Student: A leucine in a loop of the target, UPF0102 protein CLV89_10665 from Alphaproteobacteria, lies against two helices of an 85-residue minibinder.
The target is: MGQGGSERGRRAHIAGAAAEDVAIRAYLDRGYTLAETRWRCPHGEIDLILRNGAQVIFAEVKSSATRDKAAARITAGQMQRVMASASVFLDGEPQGQLTDVRLDVVLVWGVGEVEILENAYGHG
The starting binder, our first baseline, is: GSRPLEDAEGLVDFARDIAALLRRMKREGKETREEVAEKYDKWLHRLVMVFDMLIEEGKLSRGEIRRVRREIEKLIRVYERLFVQ

Predicted complex (target, then binder):
Amino acid sequence: MGQGGSERGRRAHIAGAAAEDVAIRAYLDRGYTLAETRWRCPHGEIDLILRNGAQVIFAEVKSSATRDKAAARITAGQMQRVMASASVFLDGEPQGQLTDVRLDVVLVWGVGEVEILENAYGHG
Amino acid sequence: GSRPLEDAEGLVDFARDIAALLRRMKREGKETREEVAEKYDKWLHRLVMVFDMLIEEGKLSRGEIRRVRREIEKLIRVYERLFVQ
Repeated sequence: MGQGGSERGRRAHIAGAAAEDVAIRAYLDRGYTLAETRWRCPHGEIDLILRNGAQVIFAEVKSSATRDKAAARITAGQMQRVMASASVFLDGEPQGQLTDVRLDVVLVWGVGEVEILENAYGHG
Repeated sequence: GSRPLEDAEGLVDFARDIAALLRRMKREGKETREEVAEKYDKWLHRLVMVFDMLIEEGKLSRGEIRRVRREIEKLIRVYERLFVQ
């Protein structure tokens, strides 16, 4: 059998729903509540929508074998679509577009390592 | 009011709503300069990013682009006058 690395390296990395579950748990452990997952609108899909009091957090989950490869998946075009999609969700909030918003990226790598990059889209 | 940022009307409404809230915050004096700056930066950034996206997708006429740009410029001047000097 191949000896190219550890069992983790051979299995690539968690992705899709499993990576989203890791991200959700990370937020819940920090006291956020979950509002939506895989929320869709005409501009696209938002992976996670969370609440912290009146603040709404829109989070995109990026997964790969390593942290640096997960981070490399962040793109400017995706940020624009997340912001446009967020505006559709916010229309239903009490403060509308003026709602306190945070745009996060969640990096997930290996078999479940996680890092939340708060305001990752807000530094554009 | 509140409407999605999907066309020129949505963008103009958002810019005007931000400006109105900035005037209220200045009048009431309940937020620190730093708290206002943080909110303003987030609102303006989202407004500009969605505006740029709609331009790139060809969803705004030249007239609509000029109208939205003028409203963003007005908003920036309101913020500077009230909180930056």
How do they meet?

Tutor: That leucine is target L98, touched by binder F14, I18, L21 and W43. The binder's second helix also runs along the target helix bearing M83, and its opening loop reaches target S87 and Q97. All structures and binding outcomes here are computed predictions, not measurements.

Student: Does F to T at binder position 14 give the target a stronger partner?

Tutor: No, a weaker one is predicted. In the first helix, F14 rests against target Q97 and L98, while threonine reaches only Q97, probably leaving the leucine less covered. Binder S2 also loses its hydrogen bond to target D91.

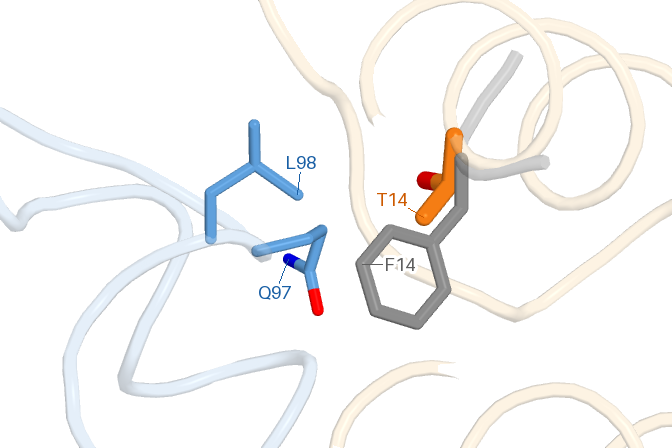
F to T at position 14, with the old side chain gray, the new one orange, and target Q97 and L98 blue. Dashes in these pictures mark polar contacts in a single prediction; the text follows the consensus of the predictions, so the two can differ.

Student: Do F to L at 14, H to S at 45 and E to Y at 56 make a weaker binder?

Tutor: Yes, far weaker in the prediction. Beforehand, binder H45 meets target M83 and G122, and E56 grazes target Q80. The candidate cannot be placed reliably, so its contacts offer no explanation.

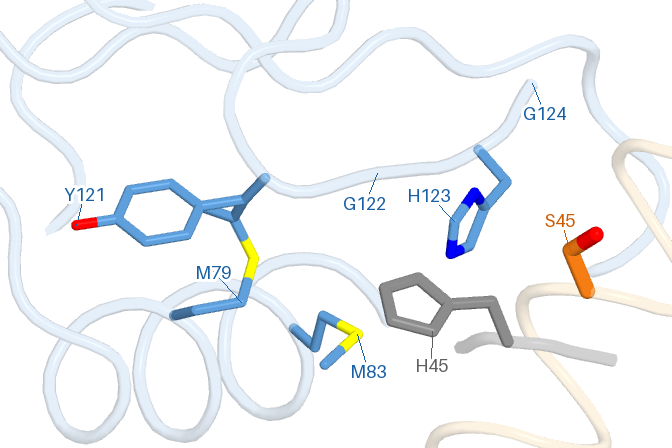
H to S at position 45, near target M79, M83, G122 and H123.

Student: Is the candidate with F to Q at 14 and D to H at 52 worse at binding?

Tutor: Yes, it is computed to be much worse, with no trustworthy bound arrangement. Polar glutamine may suit target L98 poorly, but the mutation of binder D52, previously just brushing target Q80, could contribute.

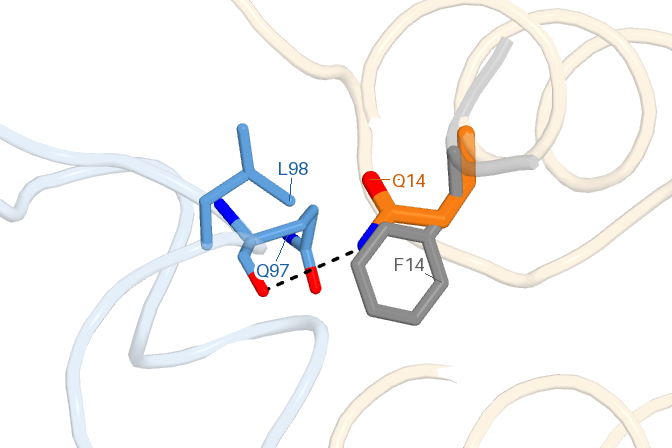
F to Q at position 14, beside target Q97 and L98.

Student: Do P to I at 4, I to R at 18 and E to F at 57 cost affinity?

Tutor: Yes, predicted affinity falls sharply, and the binder's placement is uncertain. The mutations replace a proline lying on target V88 and D91, add charge where the binder met target L98, and remove the salt bridge to target R81. Any of these might matter.

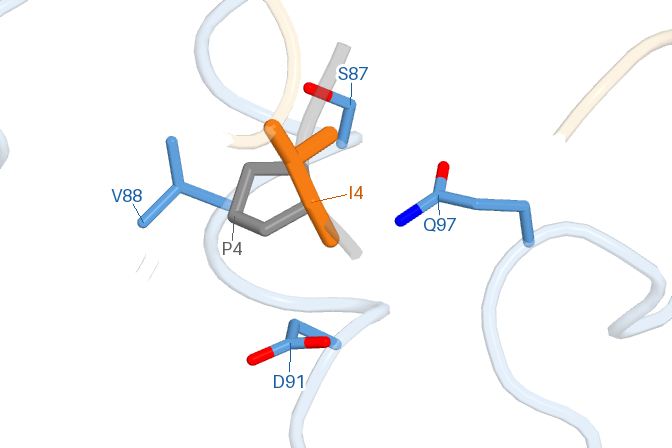
P to I at position 4, overlaid on the baseline's pose, with target S87, V88, D91 and Q97.

Student: Is the binder worse after P to Q at 4 alone?

Tutor: Yes, it is expected to bind worse. Glutamine still touches target V88 and D91, but binder S2 loses its hydrogen bond to that aspartate. Proline's rigid ring may help shape this loop.

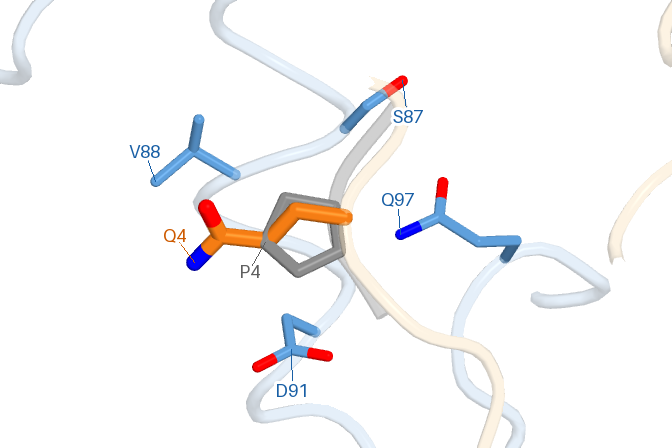
P to Q at position 4, beside target V88 and D91.

Student: Do H to F at 45, M to F at 49 and E to K at 57 come next, or F to I at 14, K to T at 42 and M to V at 53?

Tutor: The latter, which is predicted to give a far weaker partner, with no dependable placement. In the baseline, binder K42 forms a salt bridge with target D100 and a hydrogen bond to the target's V101 backbone, while M53 meets target Q80, R81 and A84. Neutral threonine cannot keep that bridge, though its share of the loss is unknown.

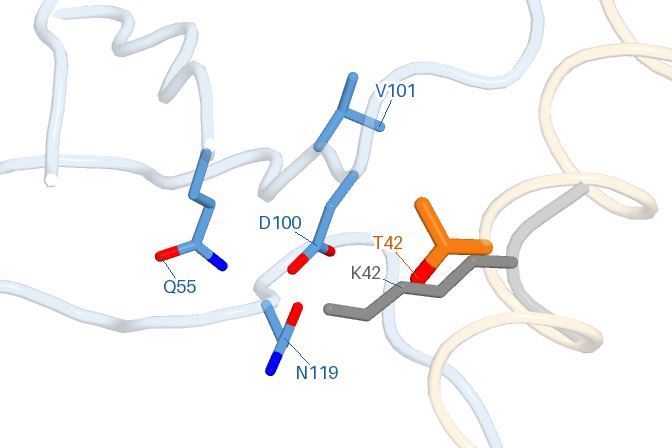
K to T at position 42, near target D100 and V101.

Student: And do H to F at 45, M to F at 49 and E to K at 57 weaken the binder?

Tutor: No, it is modelled as stronger and becomes the baseline. F45 keeps target M83 and trades G122 for M79 and H123, while F49 retains target M79, Q80 and M83. The nonpolar rings plausibly suit those methionines, though no mutation earns sole credit. K57 gives up the bridge to target R81, and binder E56 gains a hydrogen bond to target Q80.

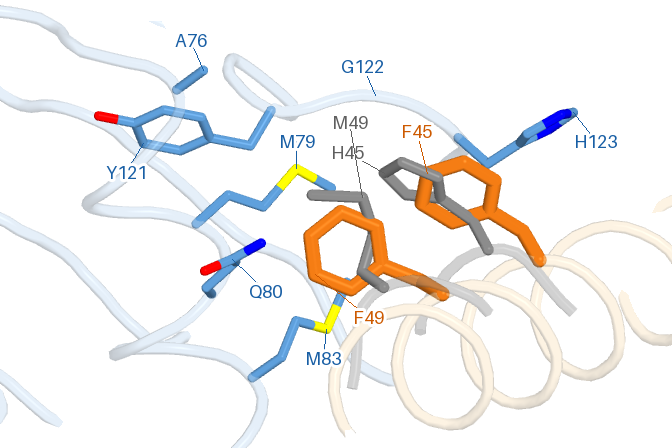
H to F at position 45 and M to F at 49, with target M79, Q80, M83 and H123.

Student: Is binding worse with F to L at 14, F to T at 49 and M to L at 53?

Tutor: Yes, far worse by prediction. Position 14 loses target L98, position 49 loses target M79, and position 53 loses target A84. Thinner packing along both helices is a likely cause.

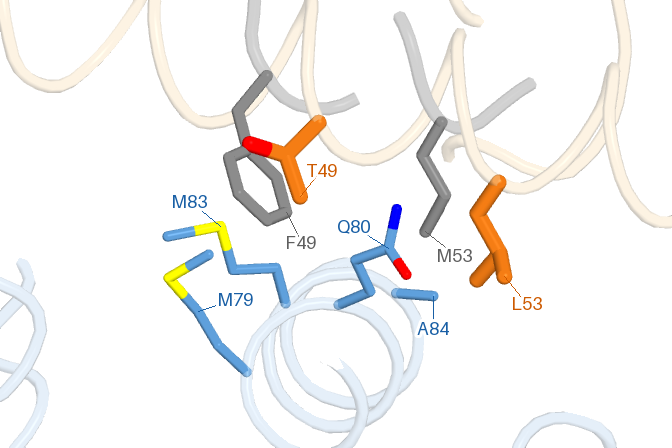
F to T at position 49 and M to L at 53, with target M79, Q80, M83 and A84.

Student: Does F to Q at 45 lose affinity?

Tutor: Yes, computed affinity drops. Glutamine keeps target H123 but lets go of M79 and M83, which suggests that this patch prefers a large nonpolar partner.

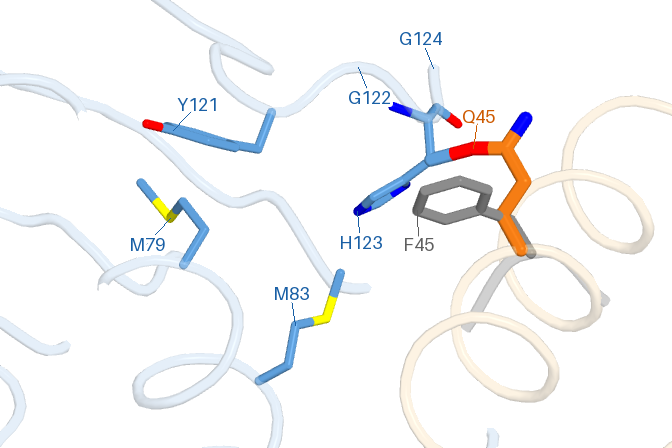
F to Q at position 45, near target M79, M83 and H123.

Student: Is the binder worse after L to E at 21?

Tutor: No, it is predicted to bind better, and this becomes the baseline. Both side chains touch target L98 from the first helix, and binder S2 switches its hydrogen bond from the target's Q97 backbone to D91. These contacts don't clearly explain the gain.

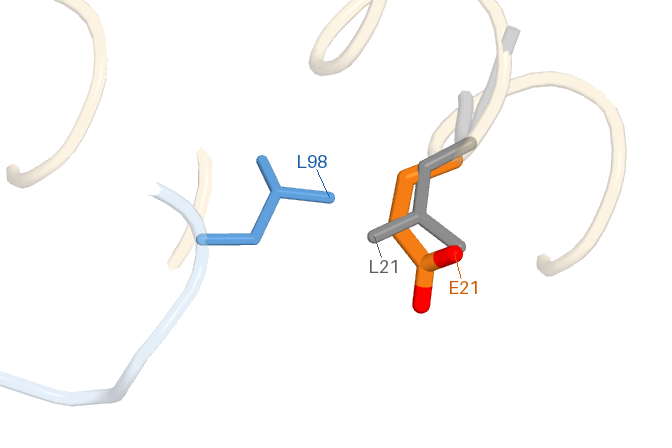
L to E at position 21, beside target L98.

Student: Does D to E at 41 make a stronger partner?

Tutor: No, a weaker one, as modelled. In the second helix, D41 sits against target H123, whereas glutamate finds no lasting contact. The charge is unchanged, so the extra length may be the trouble.

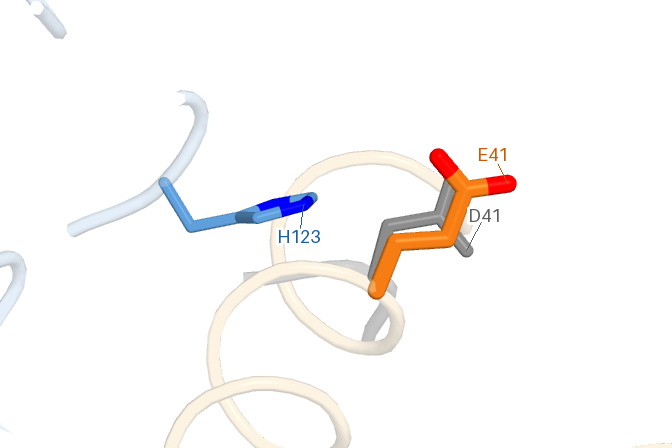
D to E at position 41, near target H123.

Student: I wonder whether E to L at 6 and V to M at 50 weaken binding.

Tutor: They strengthen it in the prediction, giving a new baseline. In the loop, L6 loses a hydrogen bond to target H43 but still leans on it and adds A84. V50 only skimmed target M83, whereas M50 settles against M83 and A84. Together they probably bury more nonpolar surface, although binder F45 slips off target M83.

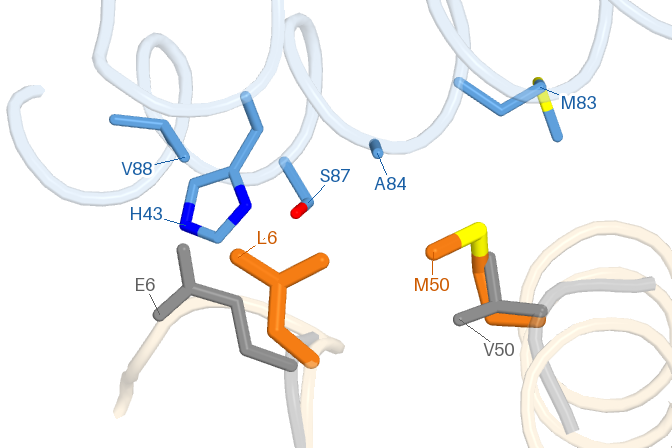
E to L at position 6 and V to M at 50, with target H43, M83 and A84.

Student: Is the candidate with F to Y at 14, F to L at 49 and M to W at 50 worse?

Tutor: Yes, predicted binding is much worse. Y14 and W50 keep their predecessors' partners, but L49 loses target M79 and Q80. Hydrogen bonds from binder R3 to target Q97 and binder K42 to target V101 also vanish. Perhaps bulky tryptophan shifts the fit, but its effect isn't isolated.

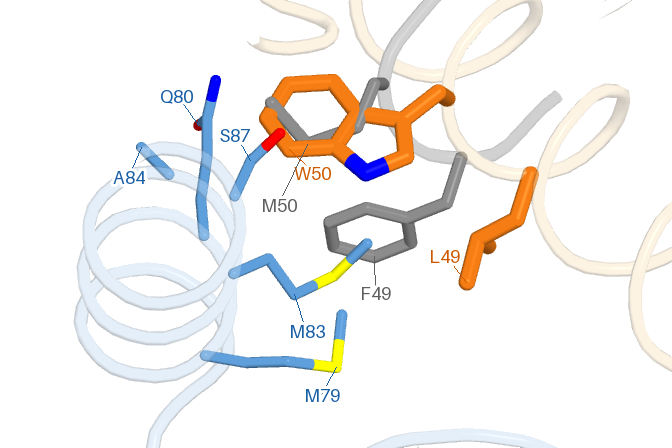
M to W at position 50 and F to L at 49, with target M79, Q80, M83 and A84.

Student: Is affinity lost with S to H at 2 and P to N at 4?

Tutor: No, expected affinity is about the same, and the baseline stays. H2 trades a hydrogen bond with the target backbone at Q97 for one at D91, and touches target P94. N4 keeps target V88 and exchanges D91 for S87. The new contacts may offset losing proline.

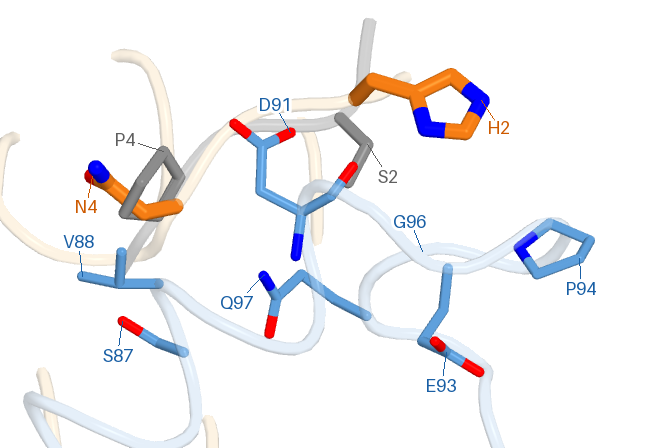
P to N at position 4 and S to H at 2, with target S87, V88, D91 and P94.

Student: Does it bind worse after I to M at 18?

Tutor: No, modelled binding is about equal, so I18 stays. Methionine lies against target L98, which isoleucine now hardly reaches, but the closer contact brings no evident benefit.

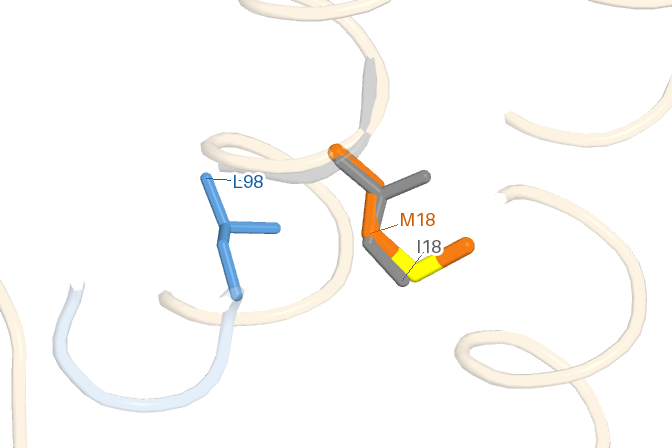
I to M at position 18, beside target L98.

Student: Do R to L at 46, E to I at 56 and K to L at 57 give a stronger partner?

Tutor: No, a far weaker one is predicted. R46 lies on target M83 and hydrogen-bonds to the backbone and side chain of target Q97. Leucine cannot make those bonds and scarcely reaches the methionine. I56 loses the hydrogen bond to target Q80, and L57 has no stable contact. The lost polar pairings likely matter.

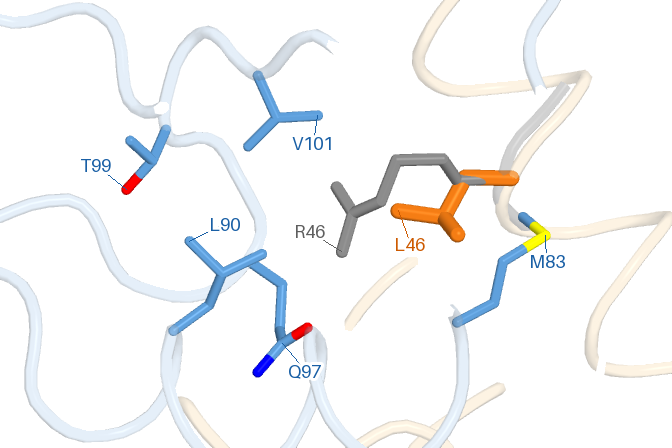
R to L at position 46, near target M83 and Q97.

Student: Do P to H at 4, L to V at 6 and F to T at 45 make a weaker binder?

Tutor: Yes, much weaker, as computed. H4 and V6 keep the same target neighbours, but T45 leaves target M79 and G122 for H123, which binder K42 stops touching. That echoes glutamine at 45, though the loop mutations may contribute.

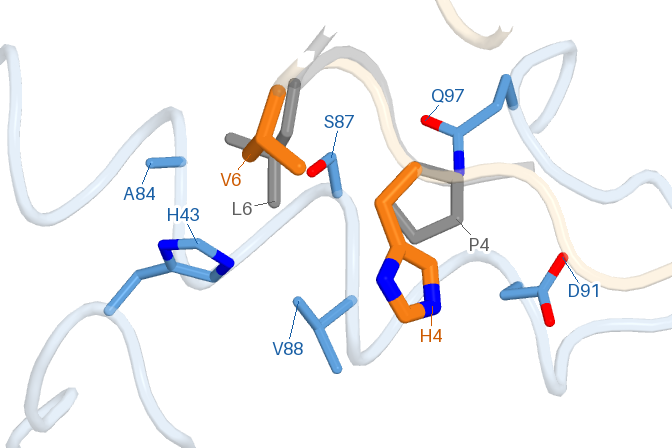
P to H at position 4 and L to V at 6, with target H43, A84, V88 and D91.

Student: Which design is best overall?

Tutor: The baseline carrying L6, E21, F45, F49, M50 and K57, predicted to bind far better than the start, with a confidently modelled interface.
Its sequence is: GSRPLLDAEGLVDFARDIAAELRRMKREGKETREEVAEKYDKWLFRLVFMFDMLIEKGKLSRGEIRRVRREIEKLIRVYERLFVQ

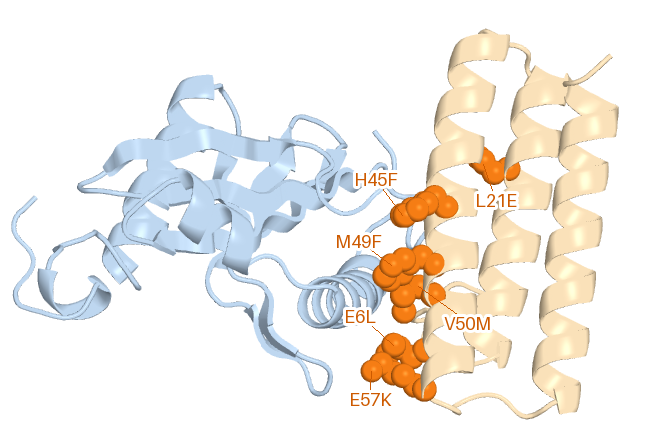
The final complex, with the target pale blue, the binder pale orange, and side chains that differ from the start as orange spheres.

Student: What does this target want from a binder?

Tutor: The predictions favor large nonpolar side chains over target M79, M83 and A84: phenylalanine at binder positions 45 and 49, methionine at 50 and leucine at 6. Of these, only 45 is tested alone. Around target L98 they favor binder F14 and E21, alongside the unvaried W43.

The favored designs also keep polar anchors: binder K42 to target D100 and V101, binder R46 to target Q97, and binder E56 to target Q80, though the evidence comes from combined mutations. Aspartate is preferred to glutamate at 41, and proline to glutamine at 4. Avoid small or polar replacements at 14, 45 and 49, and avoid trading the anchors for side chains that cannot make their bonds.